# Fitting a nanobody to a phosphohistidine phosphatase

A glutamate sits on a helix of our target, a phosphohistidine phosphatase from Actinomycetes, and offers its carboxylate to hydroxyl groups on the starting nanobody. Around it lie other acidic side chains, a nonpolar patch and stretches of loop. What would you place against such a surface?

Target sequence: MRDRQRRLVTVRHAKSDRTAEVADHDRPLAARGRREAPSAGRWLREHEGPVDLVRCSTAVRARETGELLLPELAAAARVEHEPRLYGADIGELLALVRELPDEDRTVLLIAHNPGLEELVTLLTGTSVELKTSGIAVLSAPGGWSDADAGWASLESHVTPRPSETS

Starting nanobody: DVQLVESGGGLVQPGGSLRLSCAASESIFGILLLAWYRQGPGEQRELVAVITSSRSTLYADSVKGRFTISRDNAKNMVYLLMSNLRPEDTAVYYCNRDPKEPWGQGTQVTVSS

Predicted complex (target, then binder):
Amino acid sequence: MRDRQRRLVTVRHAKSDRTAEVADHDRPLAARGRREAPSAGRWLREHEGPVDLVRCSTAVRARETGELLLPELAAAARVEHEPRLYGADIGELLALVRELPDEDRTVLLIAHNPGLEELVTLLTGTSVELKTSGIAVLSAPGGWSDADAGWASLESHVTPRPSETS
Amino acid sequence: DVQLVESGGGLVQPGGSLRLSCAASESIFGILLLAWYRQGPGEQRELVAVITSSRSTLYADSVKGRFTISRDNAKNMVYLLMSNLRPEDTAVYYCNRDPKEPWGQGTQVTVSS
């Protein structure tokens, strides 16, 4: 049986609308966020292989990021909306990673800062700034249940944006 | 580069308390994660506690409820308050920001009846 790496792809939700008069959980994407989110999906199609599982926060801004990102991926992925990703701290995020099914080799998390930045920094030992629609791709030789400080290498850190054309 | 120096270790009886200190050579204000690790005799180094710049914390299961990590950005200090110490807490304790960087000498904690 060939050894296979685990790949954790993290995406911070796209730019949200701070002027909406709704509960924080229900705050939608801003127009800029809607323009930018598809670029994250296109980048993943071009630079990352198929995604087996998407775990997405239930917050409206995260779900809308997913709705705009996912059609751009190379292949359909299984999507699970996870309420524990909303406002998760580093410990909750680490627990969620450790629970990921062994058969899912490449997993995409769509979630929030500061927790997502903290998780990436913990797992890789490399401090990153994740902007809205920003992506960090992590690879690890061990299984999900082994996730801990220094478990992974940071493979990519990008903030995809639409072309600067008119 | 930030240099981190551990201190505060010693010999303590089971059930006792000890506070470890980690002094930074430069500001820790922008450092996203600061952590304590430990290595017992013949064991691999393990994560004990993490504190983030947003002051979220993470603890190993073996120390939850007994240990408290804190950071004082004004003094450039990280602390580990250890309570209800047990013989299995005997280890050299290390403070670090990045497990891929060189480790300091650490500080020895010995829990013995």

All structures and binding effects here are predicted by computation, and none is measured. Each chain is numbered sequentially, without an antibody numbering scheme. Every candidate makes substitutions in the incumbent, the best nanobody so far.

## 1. L33H, S56K and P99L

Binder Leu33, in CDR1, rests against target Ile90, Thr121 and Leu122. Ser56 in CDR2 grazes target Asp89, Ile90 and Glu118, while Pro99 in CDR3 brushes target Gly125 and Gly150. Consider L33H, S56K and P99L together. Do they raise, lower or preserve binding?

They lower predicted binding sharply, and the starting design stays. No reliable pose emerges. Polar histidine may suit the nonpolar patch poorly, but the other substitutions could share the blame.

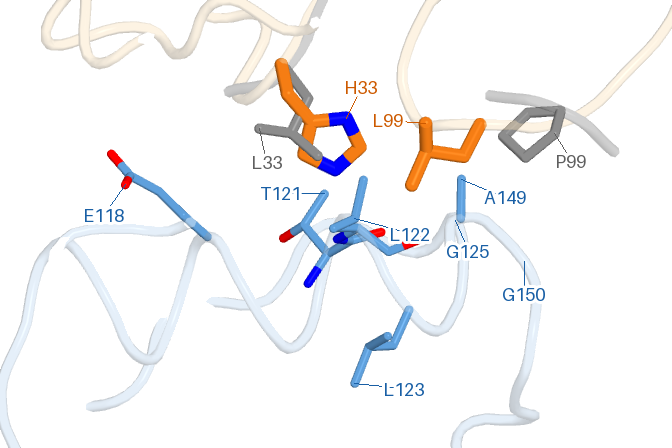
L33H and P99L are laid onto the earlier pose near target Thr121, Leu122 and Gly125, with old side chains gray, new ones orange and target residues blue. Dashes in these pictures mark polar contacts in a single prediction; the description keeps to bonds found in a majority of the models.

## 2. L33V, S53R and T57D

Binder Leu33 still covers that patch. In CDR2, Ser53 has no steady partner and Thr57 only skims target Ile90. Are L33V, S53R and T57D good or bad for binding?

Good, by prediction, and this candidate becomes the incumbent. Arg53 forms salt bridges with target Glu117 and Glu129, while Val33 keeps target Thr121 and Leu122 but releases Ile90. Binder Val50 gains target Leu122, the Ser54 backbone bonds to target Glu118, and Leu58 loses its packing against target Leu94. Charge pairing is a plausible source of the gain, though it is not tested alone.

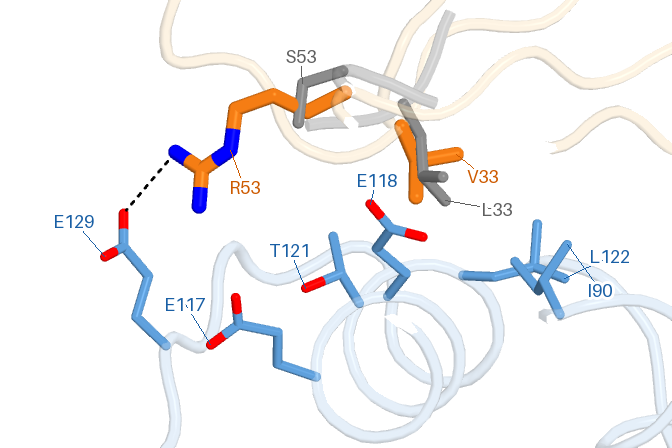
L33V and S53R appear with target Ile90, Glu117, Thr121, Leu122 and Glu129.

## 3. L32F and D98E

Binder Leu32, in CDR1, lies against target Glu117 and Thr121, and Asp98, in CDR3, meets target Gly125. Will the target be bound less tightly after L32F and D98E?

Yes, far less tightly in the model. Phe32 reaches on to target Val128 and Glu129, and Glu98 still meets Gly125. However, Arg53 loses its salt bridges, and binder Lys100 loses its hydrogen bond to the backbone of target Thr124. The ring may intrude where the arginine needs room.

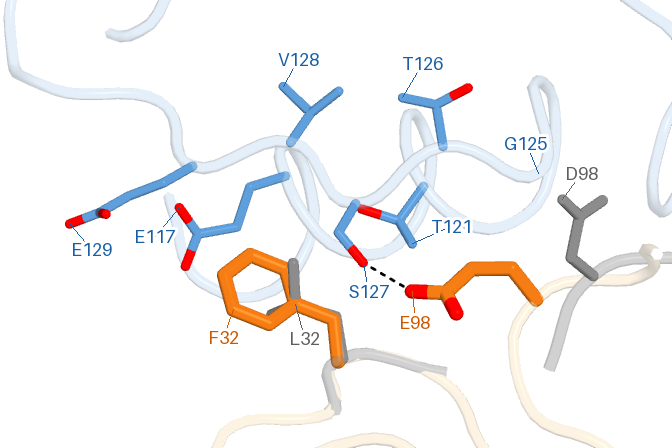
L32F and D98E appear with target Glu117, Thr121, Gly125, Val128 and Glu129.

## 4. L58Y and D98F

Binder Leu58, in CDR2, lightly touches target Gly91, Leu94 and Leu122, and Asp98 remains against target Gly125. Can you tell me whether a candidate with L58Y and D98F binds less or more avidly than the incumbent?

Much less avidly, the prediction says. Tyr58 packs against target Leu94 and hydrogen-bonds to Asp148, while Phe98 covers target Leu122, Gly125 and Ala149. Yet binder Val33 parts from Leu122, Leu32 from Glu117, and Lys100 from the Thr124 backbone. The rings seem to win their contacts at the expense of existing ones.

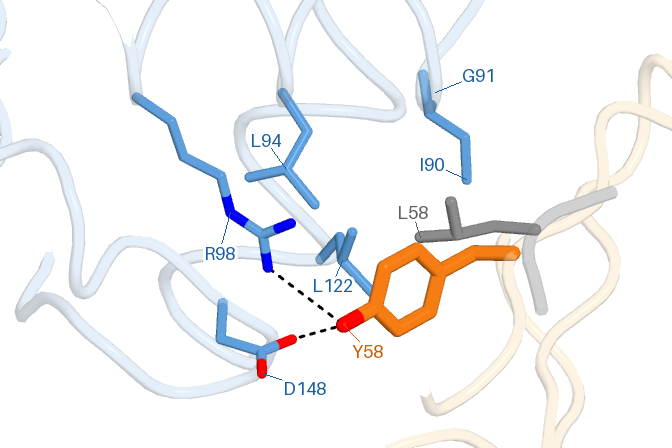
L58Y appears with target Gly91, Leu94, Leu122 and Asp148.

## 5. S54Y, S56L and P99F

Binder Ser54 touches target Pro114 and hydrogen-bonds to Glu118 through side chain and backbone. Ser56 grazes the surface nearby, and Pro99 now rests on target Ala149. How do S54Y, S56L and P99F look for binding?

Poor: predicted binding deteriorates greatly, and the nanobody cannot be placed with confidence. Tyrosine probably cannot reproduce the short reach of serine to Glu118, although we have no new contacts to check this against.

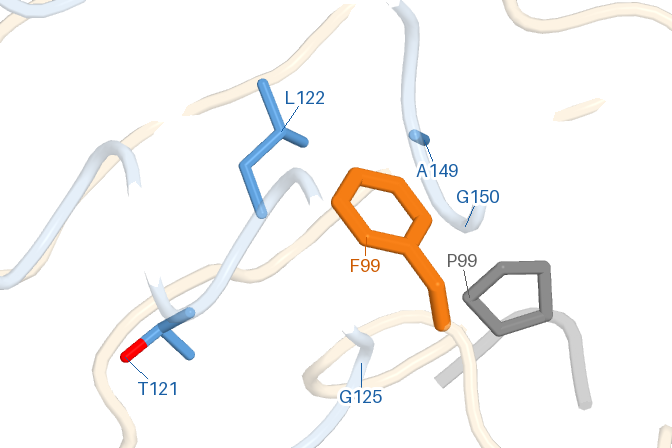
P99F is laid onto the earlier pose near target Leu122, Ala149 and Gly150.

## 6. L32F, T52A and D98W

Binder Thr52, in CDR2, touches target Ile90 and hydrogen-bonds to Glu118. Leu32 lies on target Glu117 and Thr121, and Asp98 on target Gly125. Would you categorise L32F, T52A and D98W as affinity-enhancing, affinity-reducing or affinity-neutral?

Strongly affinity-reducing, as computed. Trp98 bonds to the backbone of target Thr121 and Leu122, and Ala52 touches Glu118, but Phe32 makes only glancing contact. The pose shifts, Arg53 loses its salt bridges, and Val33 leaves Leu122. The large rings may push the nanobody out of register, so we cannot judge the alanine from this.

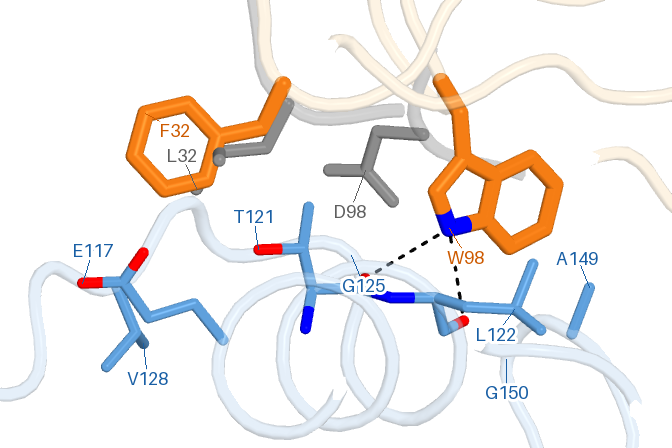
L32F and D98W appear with target Glu117, Thr121, Leu122, Gly125 and Ala149.

## 7. T52S, D57I and D98N

Binder Thr52 still meets target Ile90 and Glu118, Asp57 has no lasting contact, and Asp98 touches target Gly125. Consider T52S, D57I and D98N. Is binding raised, lowered or preserved?

It is predicted to rise, and we have a new incumbent. Ser52 keeps the bond to Glu118, Ile57 finds no partner, Asn98 stays on Gly125, and binder Ser56 settles against target Asp89. These modest contact changes explain little. Shedding negative charge without much added bulk at the interface may help against an acidic surface.

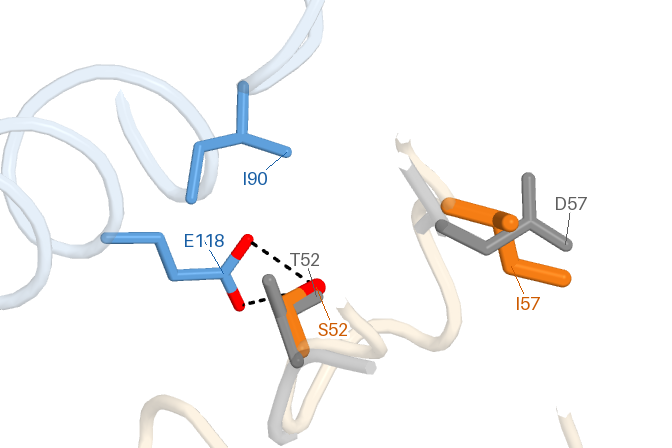
T52S and D57I appear with target Ile90 and Glu118.

## 8. L32F, L58Y and P99L

In this incumbent, Leu32 touches target Thr121, Leu58 target Gly91, and Pro99 target Ala149 and Gly150. Good or bad for binding: L32F, L58Y and P99L?

Very bad, according to the model. Phe32 adds target Glu117, Tyr58 adds target Leu94 and a hydrogen bond to target Arg98, and Leu99 keeps only Ala149. Meanwhile, binder Val33 and Val50 lose target Leu122, and framework Tyr37 loses Ala149. Extra bulk again appears to disturb the central packing.

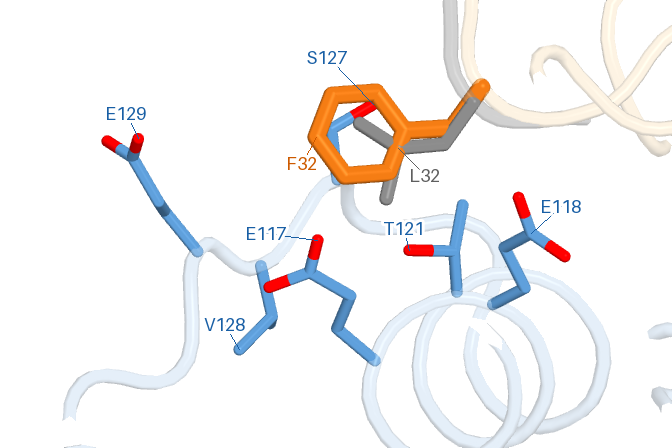
L32F appears with target Glu117, Thr121 and Glu129.

## 9. S52N and P99T

Binder Ser52 hydrogen-bonds to target Glu118, and Pro99 sits on target Ala149 and Gly150. Will the target be held less tightly after S52N and P99T?

Yes, the expected hold is much weaker, with no trustworthy pose to inspect. Asparagine may be too large beside Glu118, or CDR3 may need the rigidity of proline.

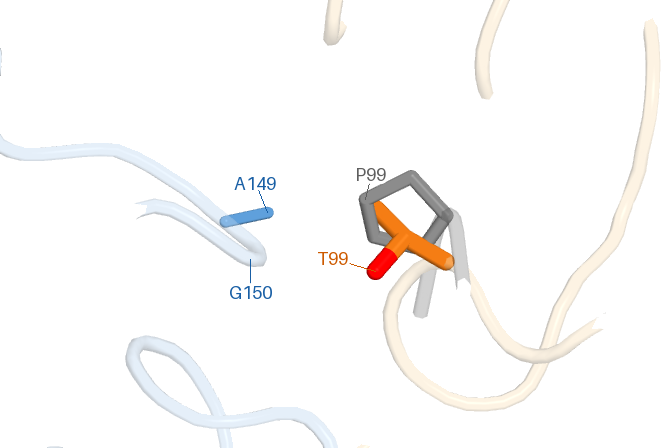
P99T is laid onto the earlier pose beside target Ala149 and Gly150.

## 10. L32F, S52G and S56D

Binder Leu32, Ser52 and Ser56 contact target Thr121, Glu118 and Asp89, respectively. May I ask whether L32F, S52G and S56D make the nanobody bind less or more avidly?

Far less avidly, by prediction, and the pose is again uncertain. Asp56 could repel target Asp89, and glycine could loosen CDR2. Every candidate with Phe32 has fared badly, though it always comes with other substitutions.

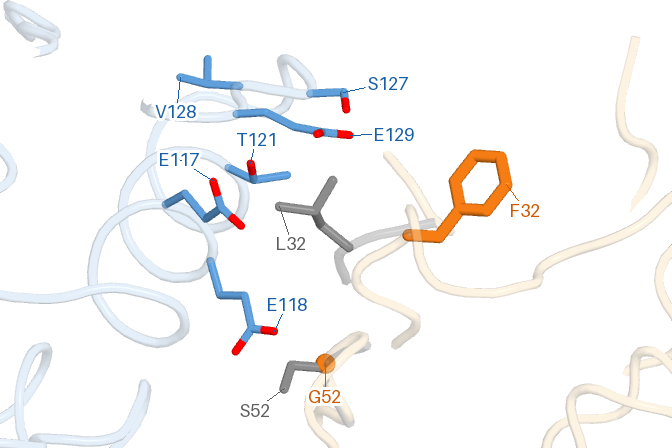
L32F and S52G are laid onto the earlier pose near target Glu117, Glu118 and Thr121.

## 11. L58Y and N98Q

Binder Leu58 and Asn98 each lie against a target glycine, Gly91 and Gly125 respectively. How do L58Y and N98Q look for binding?

Poor; modelled binding declines. Tyr58 again reaches target Leu94 and Arg98, and Gln98 keeps Gly125. But binder Lys100 loses target Gly150 and its bond to the backbone of target Ala152. Perhaps the longer amide unsettles this neighbouring lysine, though the tyrosine is also suspect.

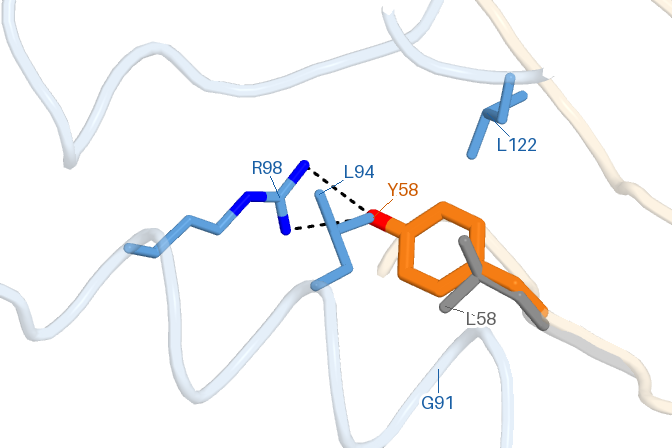
L58Y appears with target Gly91, Leu94, Arg98 and Leu122.

## 12. L32R, R53K and K100G

Binder Leu32 touches target Thr121, and Arg53 pairs with target Glu117 and Glu129. Lys100 lies on target Gly150 and bonds to the backbone of Thr124 and Ala152. Do L32R, R53K and K100G enhance affinity, reduce it or leave it alone?

They reduce computed affinity. Arg32 forms a salt bridge with Glu117 and hydrogen-bonds to target Ser127 and the Val128 backbone. However, Lys53 merely brushes target Glu118, and Gly100 holds nothing. The new arginine apparently cannot repay what is lost at binder positions 53 and 100.

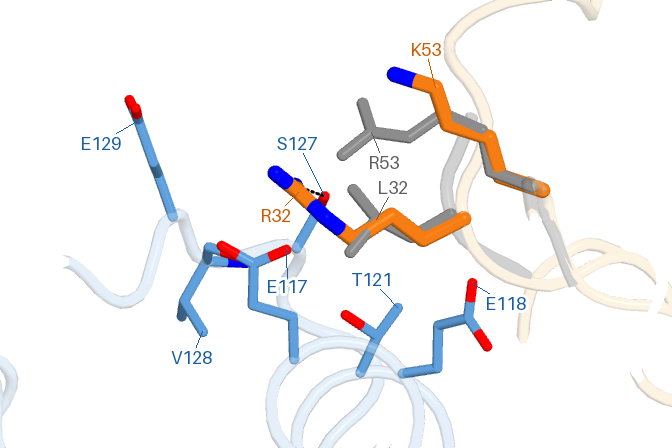
L32R and R53K appear with target Glu117, Glu118, Ser127, Val128 and Glu129.

## 13. L32I, V33L and R55G

Binder Leu32 and Val33 share target Thr121, with Val33 also on Leu122. Arg55, in CDR2, has no regular partner. Consider L32I, V33L and R55G. Do they raise, lower or preserve binding?

They roughly preserve predicted binding, and the incumbent stays. Ile32 adds target Glu118, Ser127 and Glu129, and Leu33 regains target Ile90, while binder Tyr37, Val50 and Ser56 lose their packing. Gains and losses seem to cancel.

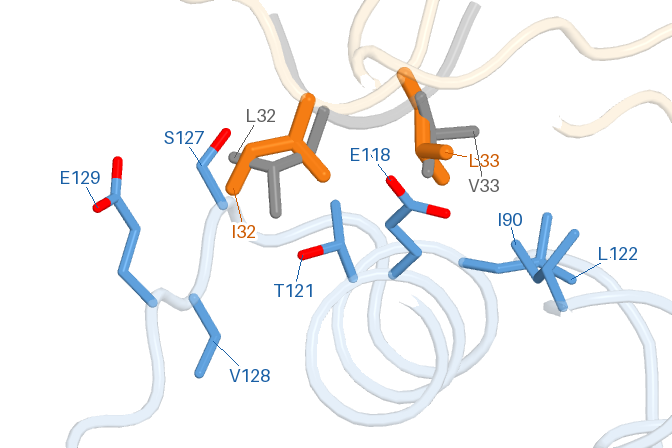
L32I and V33L appear with target Ile90, Glu118, Thr121, Leu122 and Ser127.

## 14. V33L, L58I and P99F

Binder Val33 meets target Thr121 and Leu122, Leu58 meets target Gly91, and Pro99 meets target Ala149 and Gly150. Are V33L, L58I and P99F good or bad for binding?

Bad, in the prediction. Leu33 and Ile58 both reach target Ile90, but Phe99 lies on Leu122 instead of the proline's partners. Binder Tyr37, Asn98 and Lys100 lose target Ala149, Gly125 and Thr124, respectively. Since Leu33 is tolerated in the previous candidate, a disturbed CDR3 is the likelier cause.

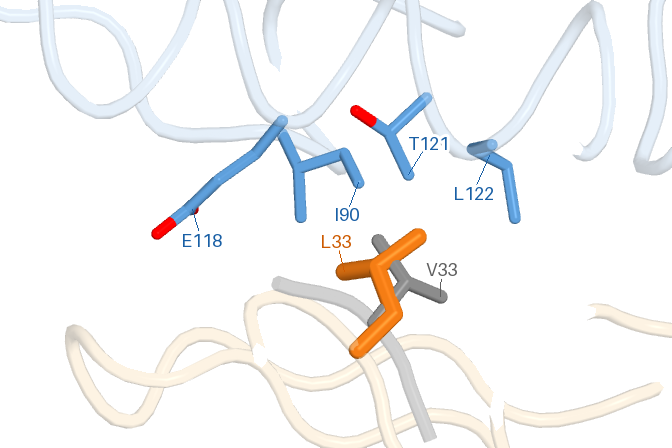
V33L appears with target Ile90, Glu118, Thr121 and Leu122.

## 15. F29S and S52A

Binder Phe29, in CDR1, makes no persistent contact with the target, while Ser52 hydrogen-bonds to target Glu118. Will the target be bound less tightly after F29S and S52A?

No, more tightly in the model, and both substitutions are kept. Ala52 packs against Glu118 without the hydrogen bond, Ser29 has no steady contact, and binder Ser56 leaves target Asp89. The hydroxyl at position 52 thus appears dispensable, perhaps because Ser54 still bonds to the glutamate. The contacts do not explain the gain itself.

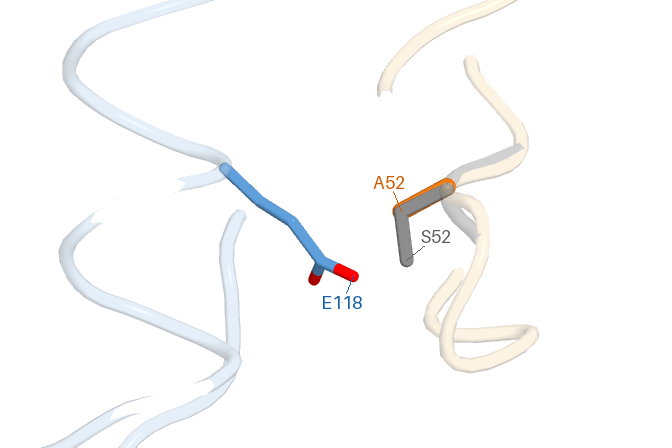
S52A appears beside target Glu118.

## What does this target want?

The best design overall is candidate 15, predicted to bind far better than the start and modelled with a confident interface. It carries F29S, L33V, T52A, S53R, T57I and D98N.

Final nanobody: DVQLVESGGGLVQPGGSLRLSCAASESISGILVLAWYRQGPGEQRELVAVIARSRSILYADSVKGRFTISRDNAKNMVYLLMSNLRPEDTAVYYCNRNPKEPWGQGTQVTVSS

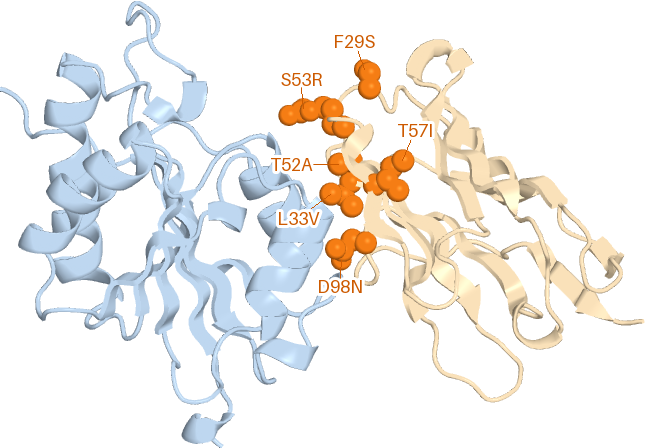
The whole final complex shows the target in pale blue and the binder in pale orange, with side chains that differ from the start as orange spheres.

Against the target's glutamates, the predictions favor arginine at binder position 53, spanning Glu117 and Glu129, and serine at 54, bonding to Glu118, with a small side chain such as alanine at 52. Against target Thr121 and Leu122, they favor aliphatic residues at binder positions 32, 33 and 50, with Leu58 nearby on target Gly91.

Along the target's loops, they favor a compact, neutral Asn98 that touches Gly125 and bonds to the Leu122 backbone. Binder Tyr37 and Pro99 rest on target Ala149, and Lys100 bonds to the backbone of target Thr124 and Ala152.

And what should you avoid? The predictions disfavor candidates with aromatic rings at binder positions 32, 54, 58 or 98, a longer side chain at 98, or a replacement for Pro99, although these substitutions are only seen in combination. On this surface, added contacts tend not to pay when they cost the salt bridges or the lysine's bonds to the target backbone.